# Mutations in a nanobody modelled against a DUF4138 domain-containing protein

The target was a DUF4138 domain-containing protein from Bacteroidota.

Target sequence: MKNLLLVLCLGIAWSGFTTSQAVSFTLRNESLVAIPLEIPGVMKPNLSPMSNSGVSLEVGQKIFFRHQSKKYLLLEVSKNLEGEKILVNQLIKARKKELGL

Starting nanobody, numbered sequentially along the chain: QVQLQESGGGLVQAGGSLRLSCTVSGRTGAIAVLGWFRQAAGKGREFVAAMLLLLGITYHTDSVKGRFTISKDSAKNTMYLQMNSLKPEDTAVYYCAHRRRITGVRRPSGYTNWGQGTQVTVSS

Folding the sequences together gives this model.
Amino acid sequence: MKNLLLVLCLGIAWSGFTTSQAVSFTLRNESLVAIPLEIPGVMKPNLSPMSNSGVSLEVGQKIFFRHQSKKYLLLEVSKNLEGEKILVNQLIKARKKELGL
Amino acid sequence: QVQLQESGGGLVQAGGSLRLSCTVSGRTGAIAVLGWFRQAAGKGREFVAAMLLLLGITYHTDSVKGRFTISKDSAKNTMYLQMNSLKPEDTAVYYCAHRRRITGVRRPSGYTNWGQGTQVTVSS
Repeated sequence: MKNLLLVLCLGIAWSGFTTSQAVSFTLRNESLVAIPLEIPGVMKPNLSPMSNSGVSLEVGQKIFFRHQSKKYLLLEVSKNLEGEKILVNQLIKARKKELGL
Repeated sequence: QVQLQESGGGLVQAGGSLRLSCTVSGRTGAIAVLGWFRQAAGKGREFVAAMLLLLGITYHTDSVKGRFTISKDSAKNTMYLQMNSLKPEDTAVYYCAHRRRITGVRRPSGYTNWGQGTQVTVSS
């Protein structure tokens, strides 16, 4: 009974590629300090001050930031990000406040 | 174009509870805030609560903290305001509203789309 639901994904949907949902959007740093980020399995960008950085990531991919050497989840990529400009410094501030950092 | 429709208002005795709903249609955008404001007779619109949709982070004005809870059901495109321990001073028309910027969530002037409002009346 274990794992039967996971094994049956082999069917006709396998006709050439995975159903990855690539999402293209912009990471913007509107602060005067560089912002290091980590995107596991992809890259560790260091967003320059006052910069825009275009990315193309898959739905479900996670973006992390660091605070005092620890990694924290910033956001998970979703279809709603397509074509958006994400103000990373503002989102980090909002996430820190939520987490009590 | 984002359209918003409130429901769930009514008459309730002090100490009672109501749950307001805000049904959202159209594209809100990934960087969006849904907020609740209220307007008592003869007063301006005042901030009640808001949610930053991308991160699920919530905000409340001090006078409702611990009594009101904002939440959402993404499958139904609906935001809720659960109002407990209601007081007569909570009597107002309640509006849900939408904005695309995450700064200044407490200010009504930054919200570009508004519902028609739902009346909440709390009797003593």

All structures and outcomes were computed from models of the interface rather than measured.

## p.Arg99Lys

The CDR3 mutation p.Arg99Lys left computed binding essentially unchanged. Neither side chain made steady contact with the target, and the starting nanobody remained the current lead.

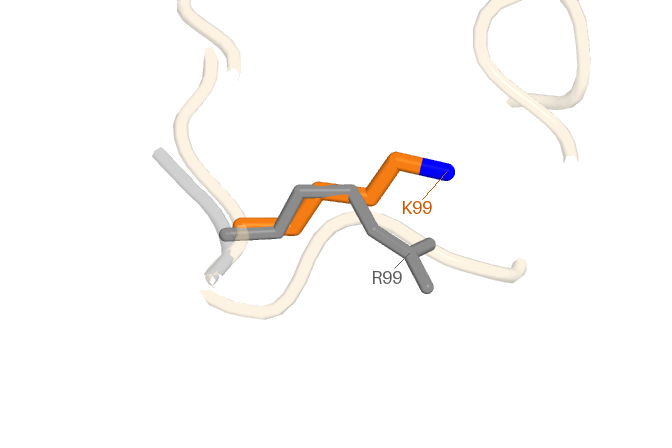
The p.Arg99Lys site, with no target residue near enough to draw; close-ups show old side chains in gray, new ones in orange and target residues in blue. Only one of the repeated predictions is pictured each time, with dashes for its possible hydrogen bonds; the description keeps to bonds found in a majority of the models.

## p.Ile57Tyr, p.Arg100Lys and p.Ile102Val

Combining p.Ile57Tyr in CDR2 with p.Arg100Lys and p.Ile102Val in CDR3 underperformed in silico. In the current lead, Ile57 lay against target Ala94 and Glu98, Arg100 formed a salt bridge with target Glu84, and Ile102 touched target Gln90 and Leu91. The candidate could not be placed reliably, and no single mutation could be blamed.

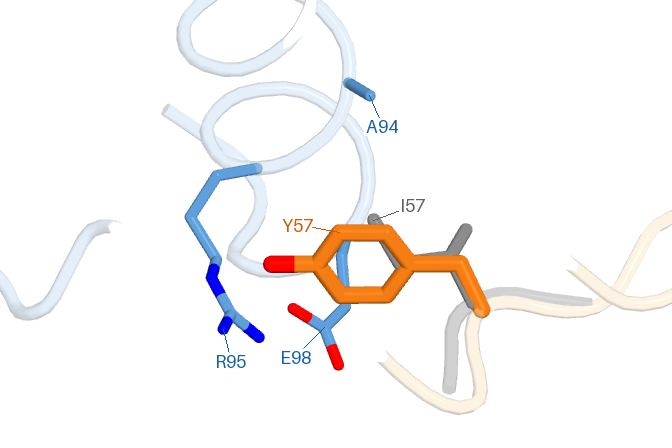
The p.Ile57Tyr site, overlaid on the earlier pose, with target Ala94, Arg95 and Glu98.

## p.Gly56Asp

In CDR2, p.Gly56Asp was predicted to be harmless but unhelpful, and was not adopted here. Like the glycine, the aspartate had no lasting target partner.

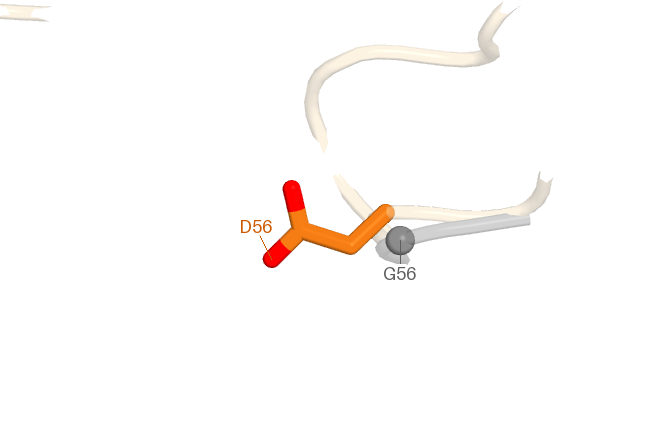
The p.Gly56Asp site, with no target residue near enough to draw.

## p.Leu55Trp

The CDR2 mutation p.Leu55Trp came out behind the current lead in the prediction. Leu55 had rested on target Leu91 and Arg95, both helical residues, whereas tryptophan yielded no dependable pose. Its rigid, flat ring may have fitted this surface less well than a branched aliphatic chain.

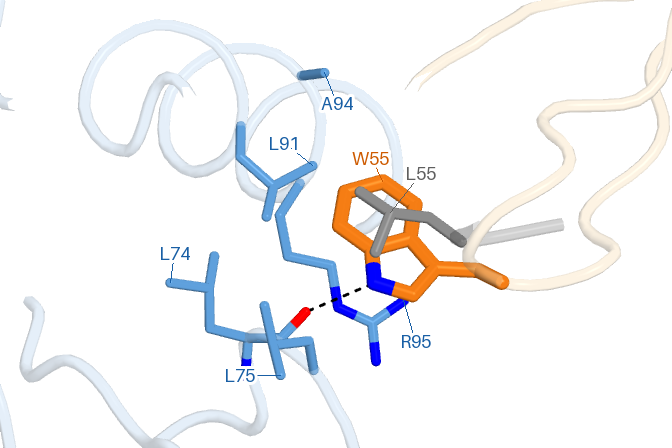
The p.Leu55Trp site with target Leu74, Leu75, Leu91, Ala94 and Arg95.

## p.Thr103Asp

Computed binding went up with p.Thr103Asp in CDR3. Threonine had simply leaned against target Gln90, whereas aspartate formed a hydrogen bond with it. A carboxylate is a good acceptor for a glutamine amide, which plausibly explained the gain. This candidate became the current lead.

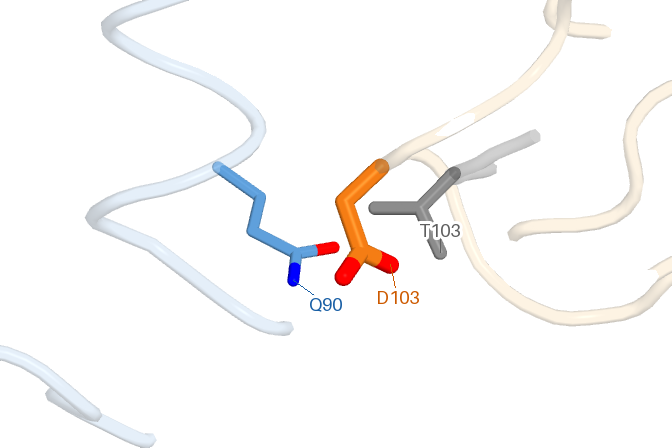
The p.Thr103Asp site with target Gln90.

## p.Ala30Leu, p.Leu52Ile and p.Tyr59Ile

Together, p.Ala30Leu in CDR1 and p.Leu52Ile and p.Tyr59Ile in CDR2 were predicted to be harmful. Leu30 kept the alanine's contact with target Glu84 and added a backbone hydrogen bond to it. However, Leu52 had grazed target Leu91 and Ala94, while Ile52 grazed only Ala94, and replacing Tyr59 removed its contact with target Lys97. These losses may have outweighed the new bond, and all three mutations were discarded.

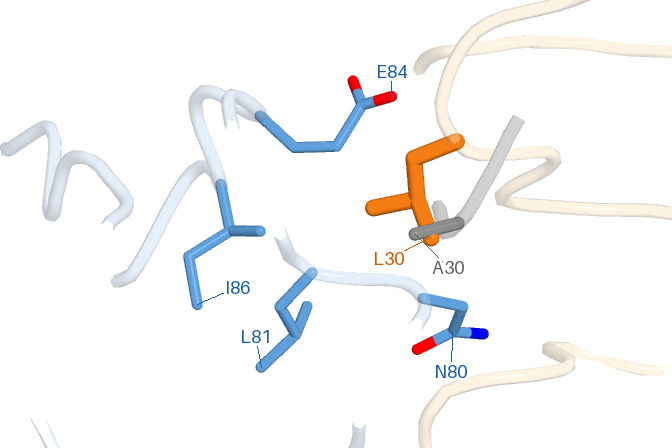
The p.Ala30Leu site with target Asn80, Leu81, Glu84 and Ile86.

## p.Leu55Glu, p.Ile57Trp and p.Ile102Tyr

The candidate carrying p.Leu55Glu, p.Ile57Trp and p.Ile102Tyr fell far behind in the prediction. The original side chains had together covered target Gln90, Leu91, Ala94, Arg95 and Glu98, and the backbone of Ile102 had hydrogen-bonded to Gln90. No reliable pose emerged for the replacements. A charge beside target Leu91 or either bulky ring could have disrupted the fit.

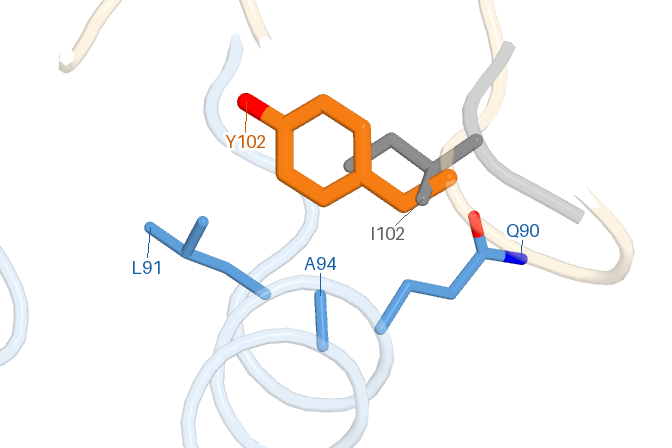
The p.Ile102Tyr site with target Gln90, Leu91 and Ala94.

## p.Ile31Gln

The CDR1 mutation p.Ile31Gln outperformed the current lead in silico by a wide margin. Isoleucine had lain against Ile86 and Leu87 on a target strand. Glutamine hydrogen-bonded to the backbone of Leu87 while nestling against that residue and target Leu91. Its amide probably satisfied an exposed backbone group, which isoleucine's side chain could not do, without sacrificing close packing. This candidate became the current lead.

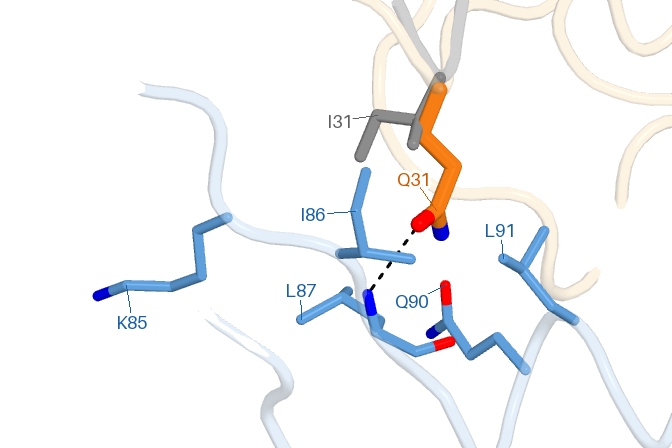
The p.Ile31Gln site with target Lys85, Ile86, Leu87, Gln90 and Leu91.

## p.Gly56Asp

Introduced alongside Gln31 and Asp103, p.Gly56Asp again left computed binding about level. Position 56 made no steady target contact with either residue, and the current lead kept its glycine.

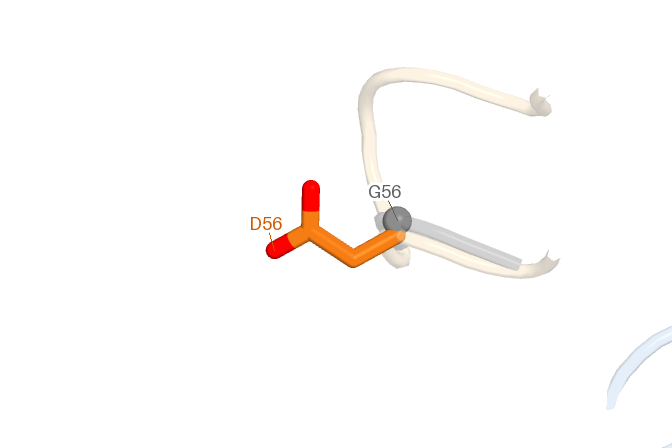
The p.Gly56Asp site, with no target residue close enough to appear.

## p.Leu52Glu, p.Ile57Ser and p.Asp103Thr

Computed binding dropped sharply with p.Leu52Glu, p.Ile57Ser and the reversion p.Asp103Thr. Glu52 lost the leucine's light touch on target Leu91 and Ala94. Ser57 hydrogen-bonded to target Glu98 but gave up the isoleucine's packing against Ala94, Arg95 and Glu98. Thr103 rested on target Gln90, as Asp103 did in the current lead, while binder Gln31 lost contact with Leu91. One new hydrogen bond apparently could not repay the lost nonpolar contact, although the reversion may also have contributed.

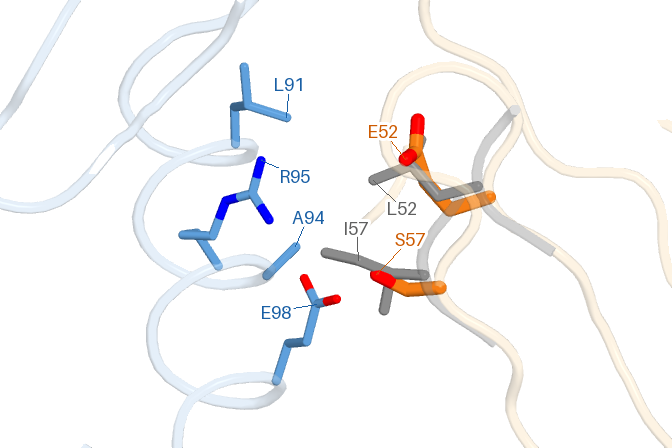
The p.Ile57Ser and p.Leu52Glu sites with target Leu91, Ala94, Arg95 and Glu98.

## p.Ile102Leu

The CDR3 mutation p.Ile102Leu was predicted to be neutral, so the current lead stood. Leucine preserved both the backbone hydrogen bond to target Gln90 and the packing against Gln90 and Leu91, suggesting that either isomer suited the site.

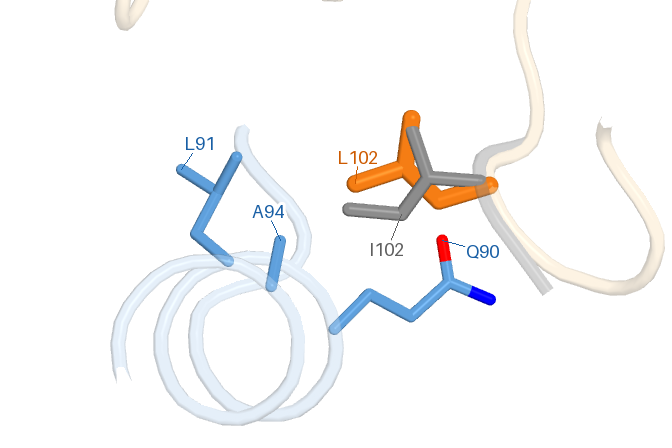
The p.Ile102Leu site with target Gln90, Leu91 and Ala94.

## p.Leu54Phe

In CDR2, p.Leu54Phe underperformed severely in silico. Leu54 had bridged target Leu81 and Leu91, but with phenylalanine the complex could not be modelled with confidence. Because both side chains are hydrophobic, the ring's size or shape was the likely problem.

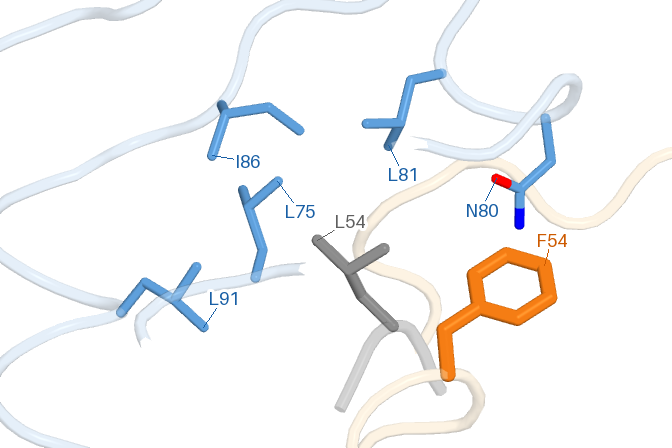
The p.Leu54Phe site with target Leu75, Asn80, Leu81, Ile86 and Leu91.

## p.Leu55Phe

The mutation p.Leu55Phe was predicted to be very harmful. Phenylalanine kept the leucine's contacts with target Leu75, Leu91 and Arg95 and also reached Leu74. Elsewhere, binder Ala30 gained contact with target Leu81, and binder Arg100 formed a salt bridge with Glu84. Yet Ala30 lost its backbone hydrogen bond to Glu84, binder Leu54 parted from Leu81, and binder Ile57 from Arg95. The ring seemed to displace its neighbours, consistent with the poor showing of tryptophan here.

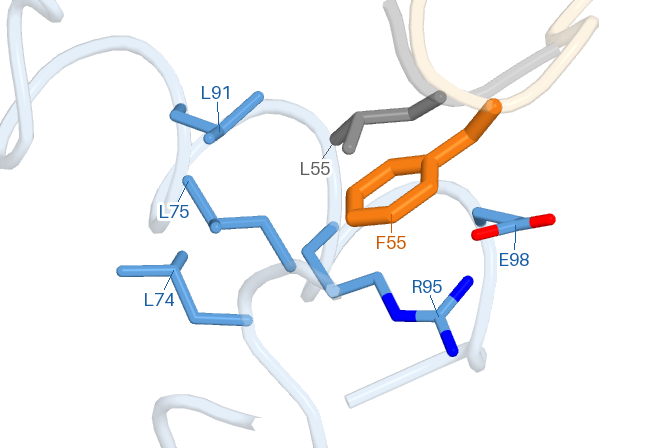
The p.Leu55Phe site with target Leu74, Leu75, Leu91, Arg95 and Glu98.

## p.Ile57Arg, p.Asp103His and p.Arg106Thr

With p.Ile57Arg, p.Asp103His and p.Arg106Thr, the candidate came out far behind in the prediction. Arg57 touched target Glu98 without forming a salt bridge and lost Ala94 and Arg95, while His103 stayed against target Gln90. In CDR3, Thr106 removed a positive charge near target Lys97, and Arg101 gained contact with target Leu87. However, binder Gln31, Leu54 and Leu55 separated from target Leu91, Leu81 and Leu75, respectively. This widespread loosening probably mattered most, though its source was not isolated.

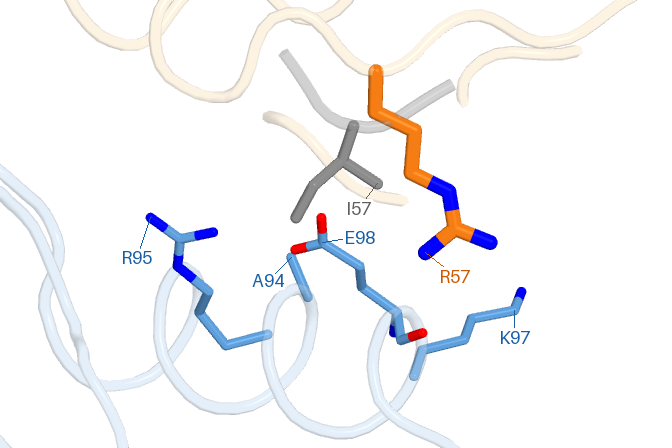
The p.Ile57Arg site with target Ala94, Arg95, Lys97 and Glu98.

## p.Gly56Asp, p.Ile102Leu and p.Ser109Glu

The combination of p.Gly56Asp, p.Ile102Leu and p.Ser109Glu was predicted to be helpful and became the current lead. Leu102 reproduced the isoleucine's interactions with target Gln90 and Leu91, and neither position 56 nor position 109 in CDR3 made steady target contact before or after. The contacts therefore did not explain the gain. The first two mutations had been neutral individually, but Glu109 was never tested alone and could not be given the credit.

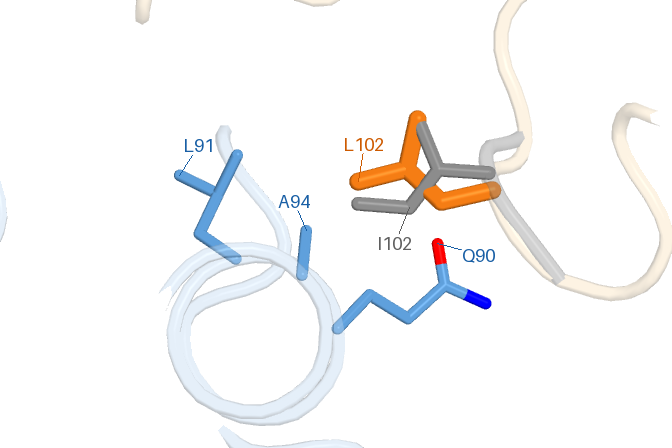
The p.Ile102Leu site with target Gln90, Leu91 and Ala94.

## p.Gly104Asn, p.Arg106Lys and p.Gly110Ser

Computed binding went down with the CDR3 mutations p.Gly104Asn, p.Arg106Lys and p.Gly110Ser, and none was kept. Arg106 had sat near the like-charged target Lys97, whereas none of the new residues, nor either glycine, steadily touched the target. The contacts offered no explanation, though replacing two glycines might have restricted the loop's conformation.

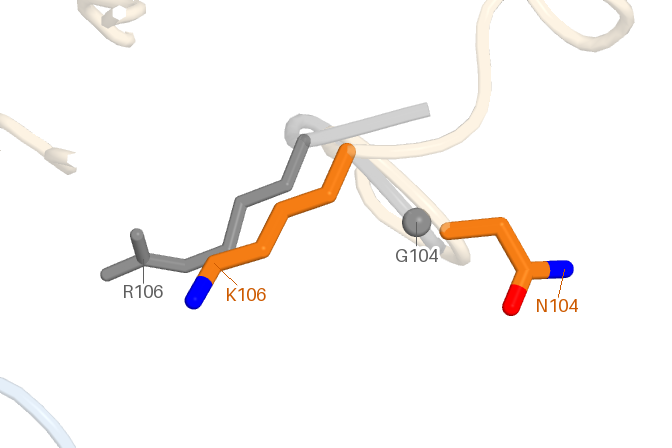
The p.Arg106Lys and p.Gly104Asn sites, with no target residue near enough to draw.

## The resulting design and the target's preferences

The best design carried p.Ile31Gln, p.Gly56Asp, p.Ile102Leu, p.Thr103Asp and p.Ser109Glu. It far outperformed the starting nanobody in silico, and its interface was predicted with confidence.

Final sequence: QVQLQESGGGLVQAGGSLRLSCTVSGRTGAQAVLGWFRQAAGKGREFVAAMLLLLDITYHTDSVKGRFTISKDSAKNTMYLQMNSLKPEDTAVYYCAHRRRLDGVRRPEGYTNWGQGTQVTVSS

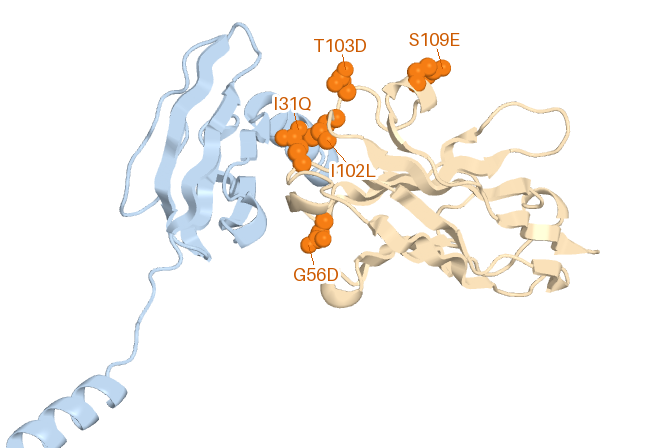
The final complex, with the target in pale blue, the binder in pale orange and side chains differing from the start as orange spheres.

The predictions favored aliphatic side chains over the surface centred on target Leu91. Binder Leu54 covered Leu81 and Leu91, Leu55 covered Leu75, Leu91 and Arg95, and Ile57 lay along Ala94, Arg95 and Glu98. At binder position 102, leucine or isoleucine served equally against Gln90 and Leu91.

Around this core, the models favored well-placed polar groups: binder Gln31 bonded to the target's Leu87 backbone and to Gln90, and Asp103 also bonded to Gln90. Binder Ala30 made a backbone hydrogen bond to target Glu84, and Arg27 and Arg101 formed salt bridges with target Glu84 and Glu30, respectively, although the value of these contacts was not tested separately.

The predictions argued most clearly against aromatic rings at binder positions 54 and 55. Replacing Ile57, or removing Arg106 despite its proximity to target Lys97, also fared poorly, but was tested only in combinations. Overall, the models favored adding hydrogen bonds where the existing aliphatic packing could be preserved.